The target is a YlbF family regulator from Bacillota.

Target sequence: MSNIDYYVNRVIEEIKSESVYRQYTTSLEKLNANPEIKRQVDELRRLNYQAQIKNDDADSYDTIDDIDDKIDELSCIPEVNQFLEAEAALCRLLQDISVRVHEAIHLDVPDLN

Starting binder sequence: SREVAALRALALIQDGDADEAIEIVRADPGLLPEVVREARRWYEIGSLLYARKFRKFLRQYRRSQ

Co-folded model of the target and the binder:
């Protein structure tokens, strides 16, 4: 095991010790205990992914507004709101780590007009 | 670098500081494709609120043009 591998494993362990990670795993367990609600959330997650990667097919404002409306409806359910907020917070933690690494370790990148 | 600046702008968007992110991208419009590329990486983990915040930023930025 290299020194980098050791410290990466230590960072992973510290992430799992963060309250945001526990909030994520706990809220996901609660959400999975409601299979019909979880199904609706996962369907919305699938639609959201497709709308974000398809430039031509899901380019209508109606599709995006429908997704946002459904998010608001499902978020009225406490376990859904808790999960979605914990998921976003965990994403921000992972993003912050990525930003800090990239700021400290610059790669030279050509201008790719 | 633009990659680092794009990551910073995306972080601001997700923290709710969309006005600051808009000013960063206005100062360097070529940054926007990089911000979109970074946001797509996070969409792949399926966070609905993450994606929603980014869509709101894009709408707001385009209106401010």
């Amino acid at each position: 095991m290299s020194n980098i591998d050791y410290y990466v494993n230590r960072v992973i362990e510290e992430i799992k010790s963060e309250s945001v990670y526990r909030q994520y795993t706990t809220s996901l367990e609660k959400l999975n205990a409601n299979p019909e609600i979880k199904r609706q959330v996962d369907e919305l997650r699938r639609l959201n992914y497709q709308a974000q990667i398809k430039n031509d097919d899901a380019d209508s404002y109606d599709t995006i507004d429908d997704i946002d409306d459904k998010i608001d409806e499902l978020s009225c359910i406490p376990e859904v709101n808790q999960f979605l907020e914990a998921e976003a917070a965990l994403c921000r933690l992972l993003q912050d780590i990525s930003v800090r690494v990239h700021e400290a370790i610059h790669l030279d990148v050509p201008d790719l007009n | 670098s633009r990659e680092v600046a794009a990551l910073r702008a995306l972080a601001l968007i997700q923290d709710g500081d969309a006005d600051e992110a808009i000013e960063i991208v206005r100062a360097d419009p070529g940054l926007l494709p990089e911000v979109v590329r970074e946001a797509r990486r996070w969409y792949e983990i399926g966070s609905l609120l993450y994606a929603r915040k980014f869509r709101k930023f894009l709408r707001q930025y385009r209106r401010s043009q």

Every structure and effect described here comes from computational prediction, not from measurement.

## Variant 1

Problem: What do the binder replacements Arg52Lys and Phe54Tyr, both in helix 4, do?

Solution: They are predicted to be neutral, so the starting binder remains the parent sequence. Lys52 keeps the salt bridge to target Asp72 but loses arginine's bridge to Asp68. Tyr54 only grazes target Gln52.

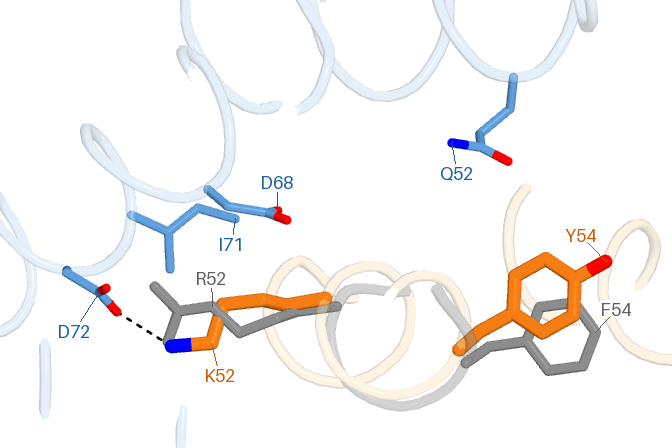
Arg52Lys and Phe54Tyr, with old side chains gray, new ones orange, and target Gln52, Asp68, Ile71 and Asp72 blue. In every panel, a dashed line is a polar contact in that particular model; the discussion ignores those that don't recur across predictions.

## Variant 2

Problem: How do Leu48His and Arg55Tyr fare in helix 4?

Solution: The pair is predicted to be deleterious and is dropped. Leu48 lay among target Leu44, Ile71 and Leu84, while Arg55 bonded to target Asn48 and Asp68. Polar histidine may suit that hydrophobic patch poorly, but the variant cannot be placed reliably, and neither replacement is isolated.

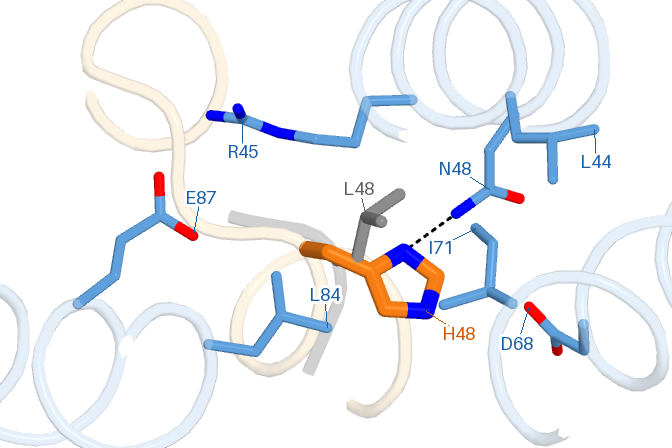
Leu48His with target residues including Leu44, Ile71 and Leu84.

## Variant 3

Problem: What if Arg55Tyr is paired with Ala11Met in helix 1?

Solution: This combination is predicted to be neutral and is not kept. Ala11 only brushed target Gln95, whereas Met11 rests against Arg92, Gln95, Asp96 and Val99. Tyr55 gives up arginine's polar bonds and lies against target Gln52 and Ile64. A gain at one site may offset a loss at the other.

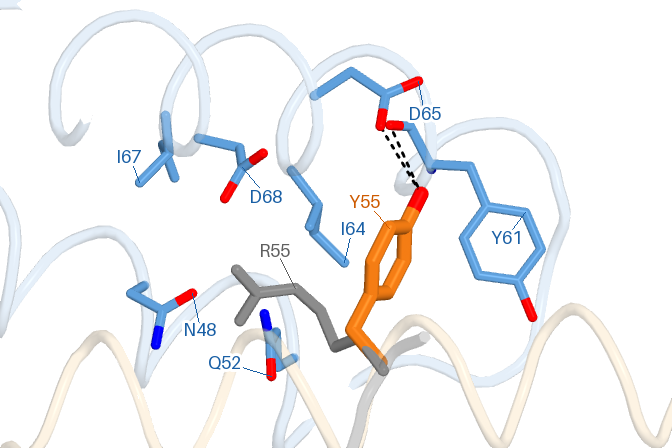
Arg55Tyr with target residues including Asn48, Gln52, Ile64 and Asp68.

## Variant 4

Problem: Does reversing a helix 1 charge with Glu3Arg matter?

Solution: The reversal is predicted to be neutral, and the parent sequence stands. Glu3 had no lasting contact and Arg3 scarcely reaches target His102, suggesting a peripheral position.

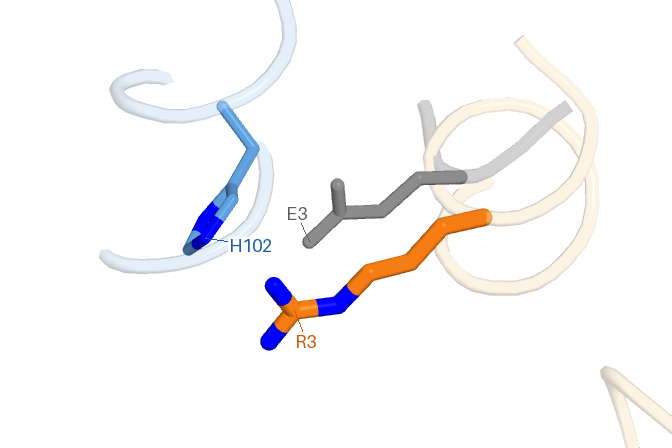
Glu3Arg beside target His102.

## Variant 5

Problem: What follows from combining Ala11Leu, Tyr43Ala, Glu44Lys and Lys53Arg?

Solution: The variant is predicted to bind better and becomes the parent sequence. Leu11 covers target Arg92, Gln95, Asp96 and Val99. In helix 3, Ala43 still meets target Gln52, and Lys44 leans on target Tyr49, which glutamate only skimmed. Arg53 no longer sits close to the like charge of target Arg92. Any of these may contribute, and Met11 made similar contacts without a net gain.

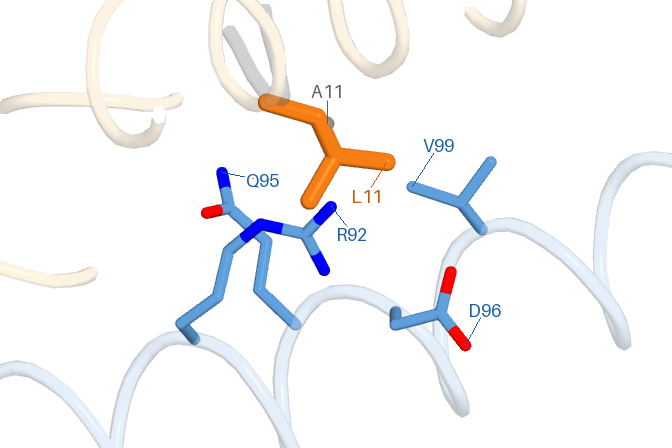
Ala11Leu with target Arg92, Gln95, Asp96 and Val99.

## Variant 6

Problem: How does the binder respond to Leu7Val, Leu48Arg, Leu49Ser and Phe54Tyr?

Solution: It is predicted to bind far worse, so all are discarded. Leu7 touched target Val99 and His102, while Leu48 and Leu49 covered the surface around target Leu84. Charged and polar side chains plausibly spoil this nonpolar packing, though there is no dependable model of the new contacts.

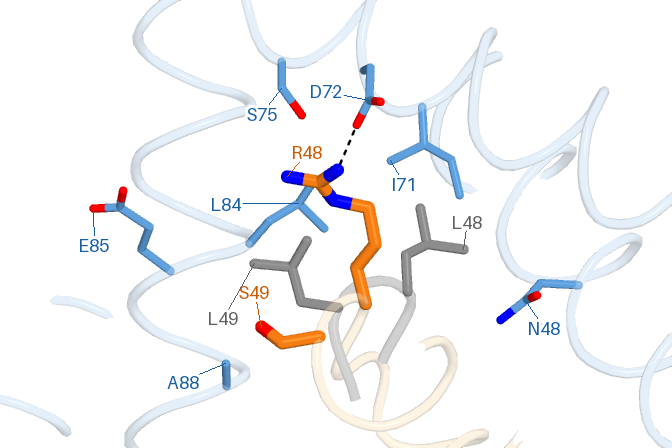
Leu48Arg and Leu49Ser with target residues including Ile71, Leu84, Glu85 and Ala88.

## Variant 7

Problem: What is the effect of Val4Tyr, Leu7Phe, Tyr50Val and Arg62Phe?

Solution: Together they are predicted to be strongly deleterious and are dropped. The aromatic rings at binder positions 4 and 7 both lose target His102. Val50 reaches only target Ala88, giving up tyrosine's packing against Cys91 and hydrogen bond to Gln95. Either loss could matter, whereas position 62 had little contact to lose.

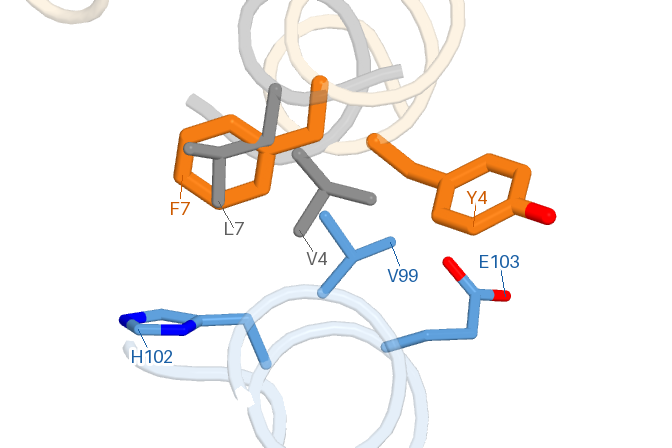
Val4Tyr and Leu7Phe with target Val99, His102 and Glu103.

## Variant 8

Problem: What happens with Leu11Gln, Trp42Thr, Ala43Leu and Leu48Met?

Solution: This variant is predicted to bind far worse, leaving the parent sequence unchanged. Trp42 in helix 3 lay against target Leu94 and Gln95, a surface that threonine is probably too small to cover. The binder's placement is uncertain, however, and the other replacements may share the blame.

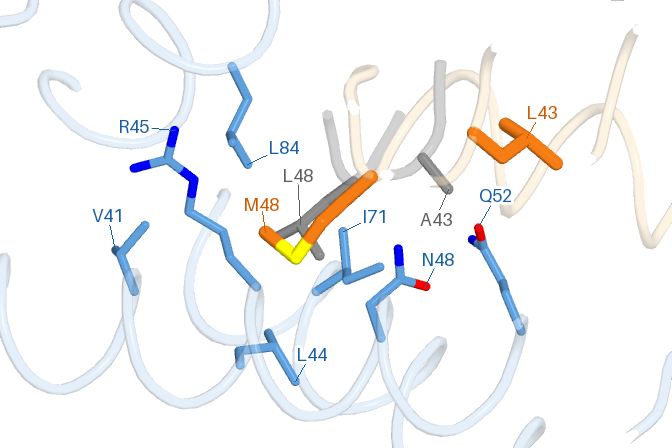
Leu48Met and Ala43Leu with target residues including Leu44, Gln52, Ile71 and Leu84.

## Variant 9

Problem: What does Leu11Tyr do alone?

Solution: It is predicted to be beneficial and is carried forward. Tyr11 lies against target Gln95 and Asp96, a narrower footprint than leucine's, while binder Tyr50 gains hydrogen bonds to the backbone of target Cys91 and Arg92. The ring may therefore help by adjusting how the binder sits on this helix.

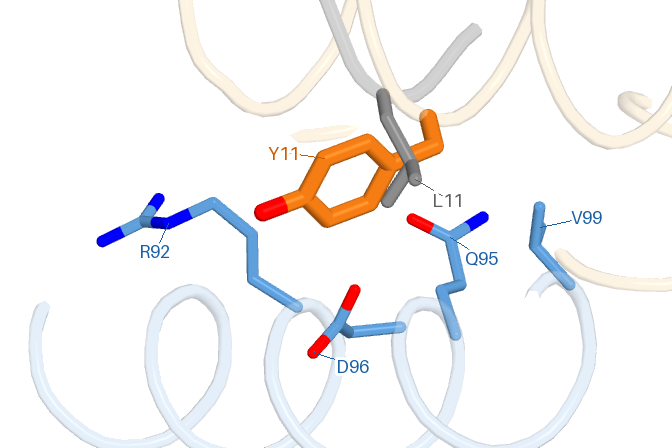
Leu11Tyr with target Arg92, Gln95, Asp96 and Val99.

## Variant 10

Problem: How do Arg41Lys in helix 3 and Ala51Ile in helix 4 fare?

Solution: The variant is predicted to bind better, and both enter the parent sequence. Ala51 hardly reached the target, but Ile51 nestles against its Asn48, Tyr49 and Gln52. Since position 41 has no stable contact either way, the larger hydrophobic side chain at 51 is the likelier cause, though it is not tested alone.

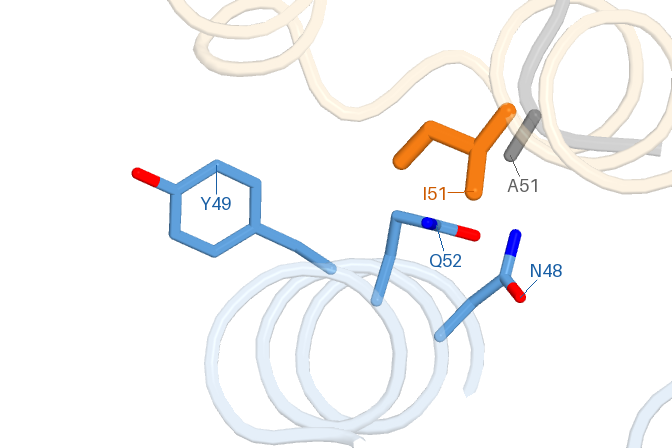
Ala51Ile with target Asn48, Tyr49 and Gln52.

## Variant 11

Problem: What comes of Leu10Glu together with Leu48Ile?

Solution: The pair is predicted to be beneficial and is kept. Position 10 in helix 1 only grazes target Gln95, before and after. Ile48 retains target Leu44, Arg45, Ile71 and Leu84 but loses Asn48. Isoleucine branches nearer the backbone, which may suit the shape of this patch.

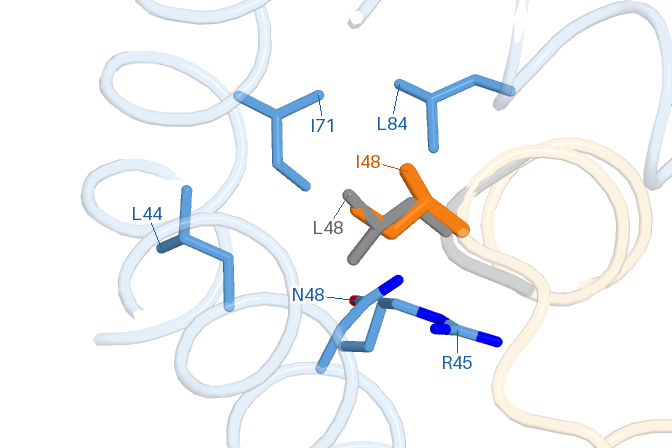
Leu48Ile with target Leu44, Arg45, Asn48, Ile71 and Leu84.

## Variant 12

Problem: What if Ile48Leu restores leucine while Glu10 stays?

Solution: The reversion is predicted to be strongly deleterious, so Ile48 remains. Leucine regains target Asn48, but binder Arg8 loses target Val99 and binder Ile51 loses target Tyr49. This isolates a preference for isoleucine in this background, probably one of shape, since both are similarly hydrophobic.

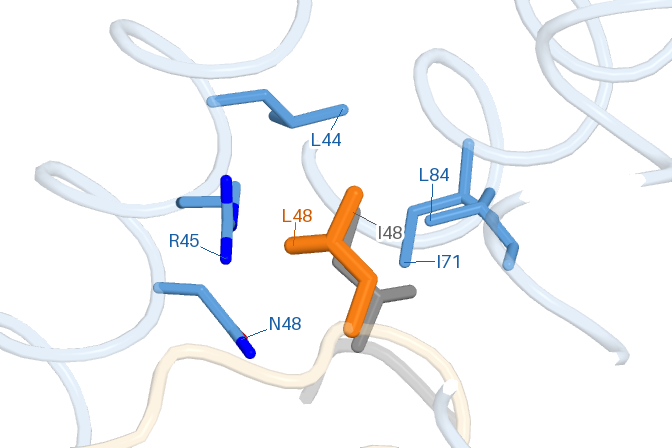
Ile48Leu with target Leu44, Arg45, Asn48, Ile71 and Leu84.

## Variant 13

Problem: What do Pro33Lys in helix 3 and Phe54Tyr do together?

Solution: The variant is predicted to bind far worse and is set aside. Neither new side chain holds a target contact, and of the old ones only Phe54 brushed target Gln52, so direct contacts do not explain the result. Elsewhere, binder Tyr11 loses target Gln95 and binder Trp42 loses target Leu94, perhaps reflecting shifted helices.

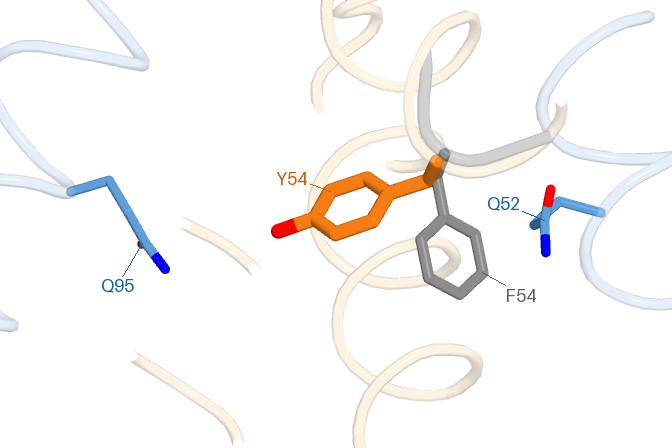
Phe54Tyr with target Gln52 and Gln95.

## Variant 14

Problem: What is the effect of Ser47Ala, in the loop before helix 4?

Solution: Removing the hydroxyl is predicted to be deleterious, so serine stays. Both residues touch target Glu87, leaving the difference unexplained by contacts. Serine often caps the start of a helix and might do so here.

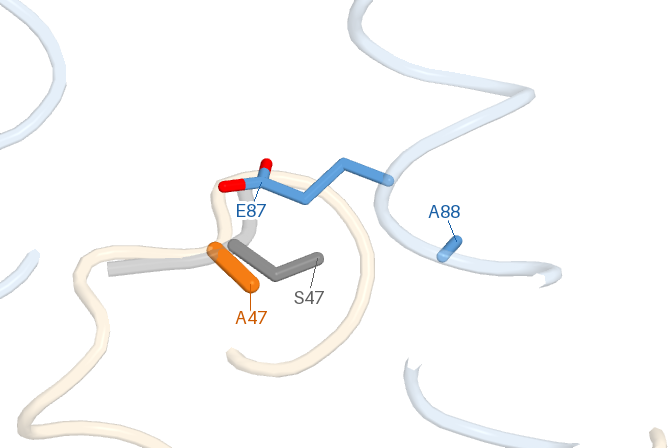
Ser47Ala with target Glu87 and Ala88.

## Variant 15

Problem: How do the charge reversals Arg52Glu and Arg55Glu fare?

Solution: They are predicted to be strongly deleterious and are rejected. Both arginines formed salt bridges to target Asp68, and Arg52 also to Asp72. Glu52 has no steady partner, and Glu55 merely rests against target Gln52. Lost bridges and repulsion from the acidic patch are the likely causes.

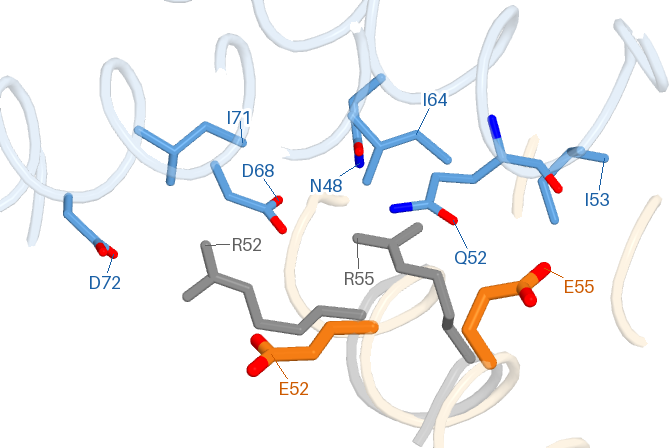
Arg52Glu and Arg55Glu with target residues including Asn48, Gln52, Asp68 and Asp72.

## Variant 16

Problem: What follows from Glu10Gln and, late in helix 4, Arg59Leu?

Solution: The binder is predicted to bind far worse, and neither is kept. Gln10 skims target Gln95 as glutamate did, and Leu59 settles against target Tyr61, which arginine only grazed. These local changes explain little, although binder helix 1 also loses packing against target Arg92 and Val99.

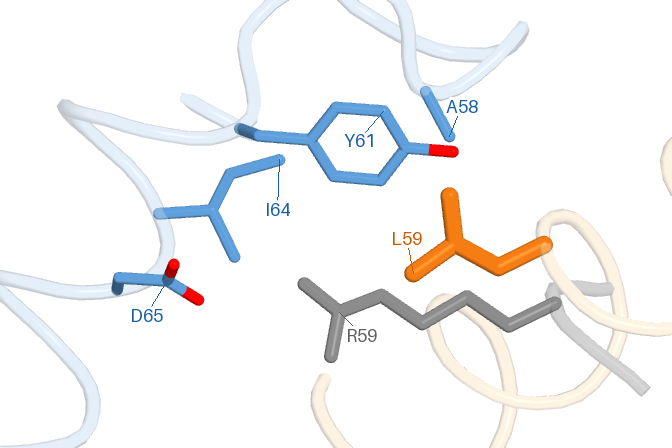
Arg59Leu with target Ala58, Tyr61, Ile64 and Asp65.

## Variant 17

Problem: What happens with Glu10Thr and Arg53Ala?

Solution: This pair is predicted to be strongly deleterious and is dropped. Thr10 sits more fully against target Gln95, and Ala53 removes a like charge near target Arg92, both seemingly helpful. Yet binder Trp42, Ile45 and Ser47 lose target Leu94, Cys91 and Glu87, respectively, suggesting an indirect cost that cannot be assigned to either replacement.

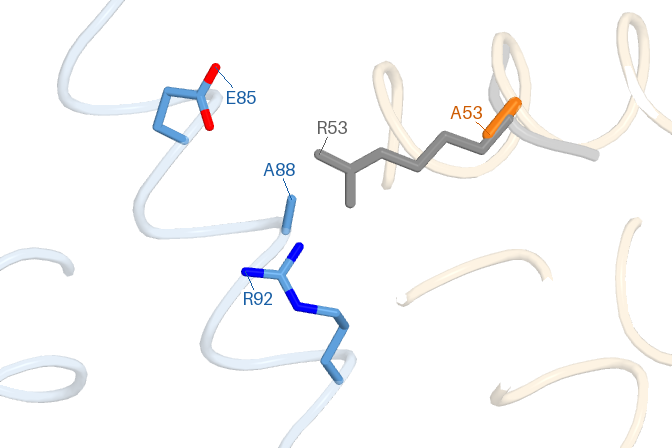
Arg53Ala with target Glu85, Ala88 and Arg92.

## What the predictions favor

Variant 11 is the best overall and is predicted to bind far better than the start. It carries Leu10Glu, Ala11Tyr, Arg41Lys, Tyr43Ala, Glu44Lys, Leu48Ile, Ala51Ile and Lys53Arg.

Final binder sequence: SREVAALRAEYLIQDGDADEAIEIVRADPGLLPEVVREARKWAKIGSILYIRRFRKFLRQYRRSQ

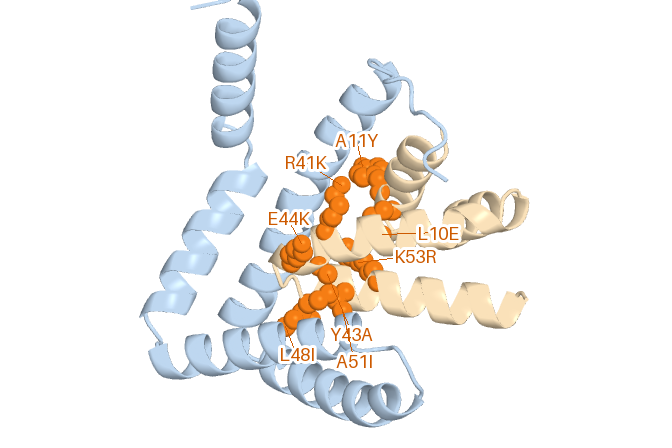
The final complex, with the target pale blue, the binder pale orange, and side chains that differ from the start as orange spheres.

The predictions favor a hydrophobic center on binder helix 4: Ile48 against target Leu44, Ile71 and Leu84, Leu49 beside it, and Ile51 against target Asn48, Tyr49 and Gln52. Next to this, binder positions 52 and 55 suit positive side chains facing target Asp68 and Asp72.

Around target Gln95, the favored binder residues are the aromatics Tyr11, Trp42 and Tyr50, the last adding hydrogen bonds. Further along that target helix, binder Val4 and Leu7 meet His102, and binder Arg8 pairs with Glu103.

Single replacements argue against leucine at binder position 48 and alanine at 47. Combined replacements warn, less specifically, against polar residues at 48 and 49, acidic ones at 52 and 55, and small ones at 42 and 50. Binder Glu10, Pro33, Arg53, Phe54 and Arg59 also deserve caution, because slight or absent contact does not guarantee that a position is free to change.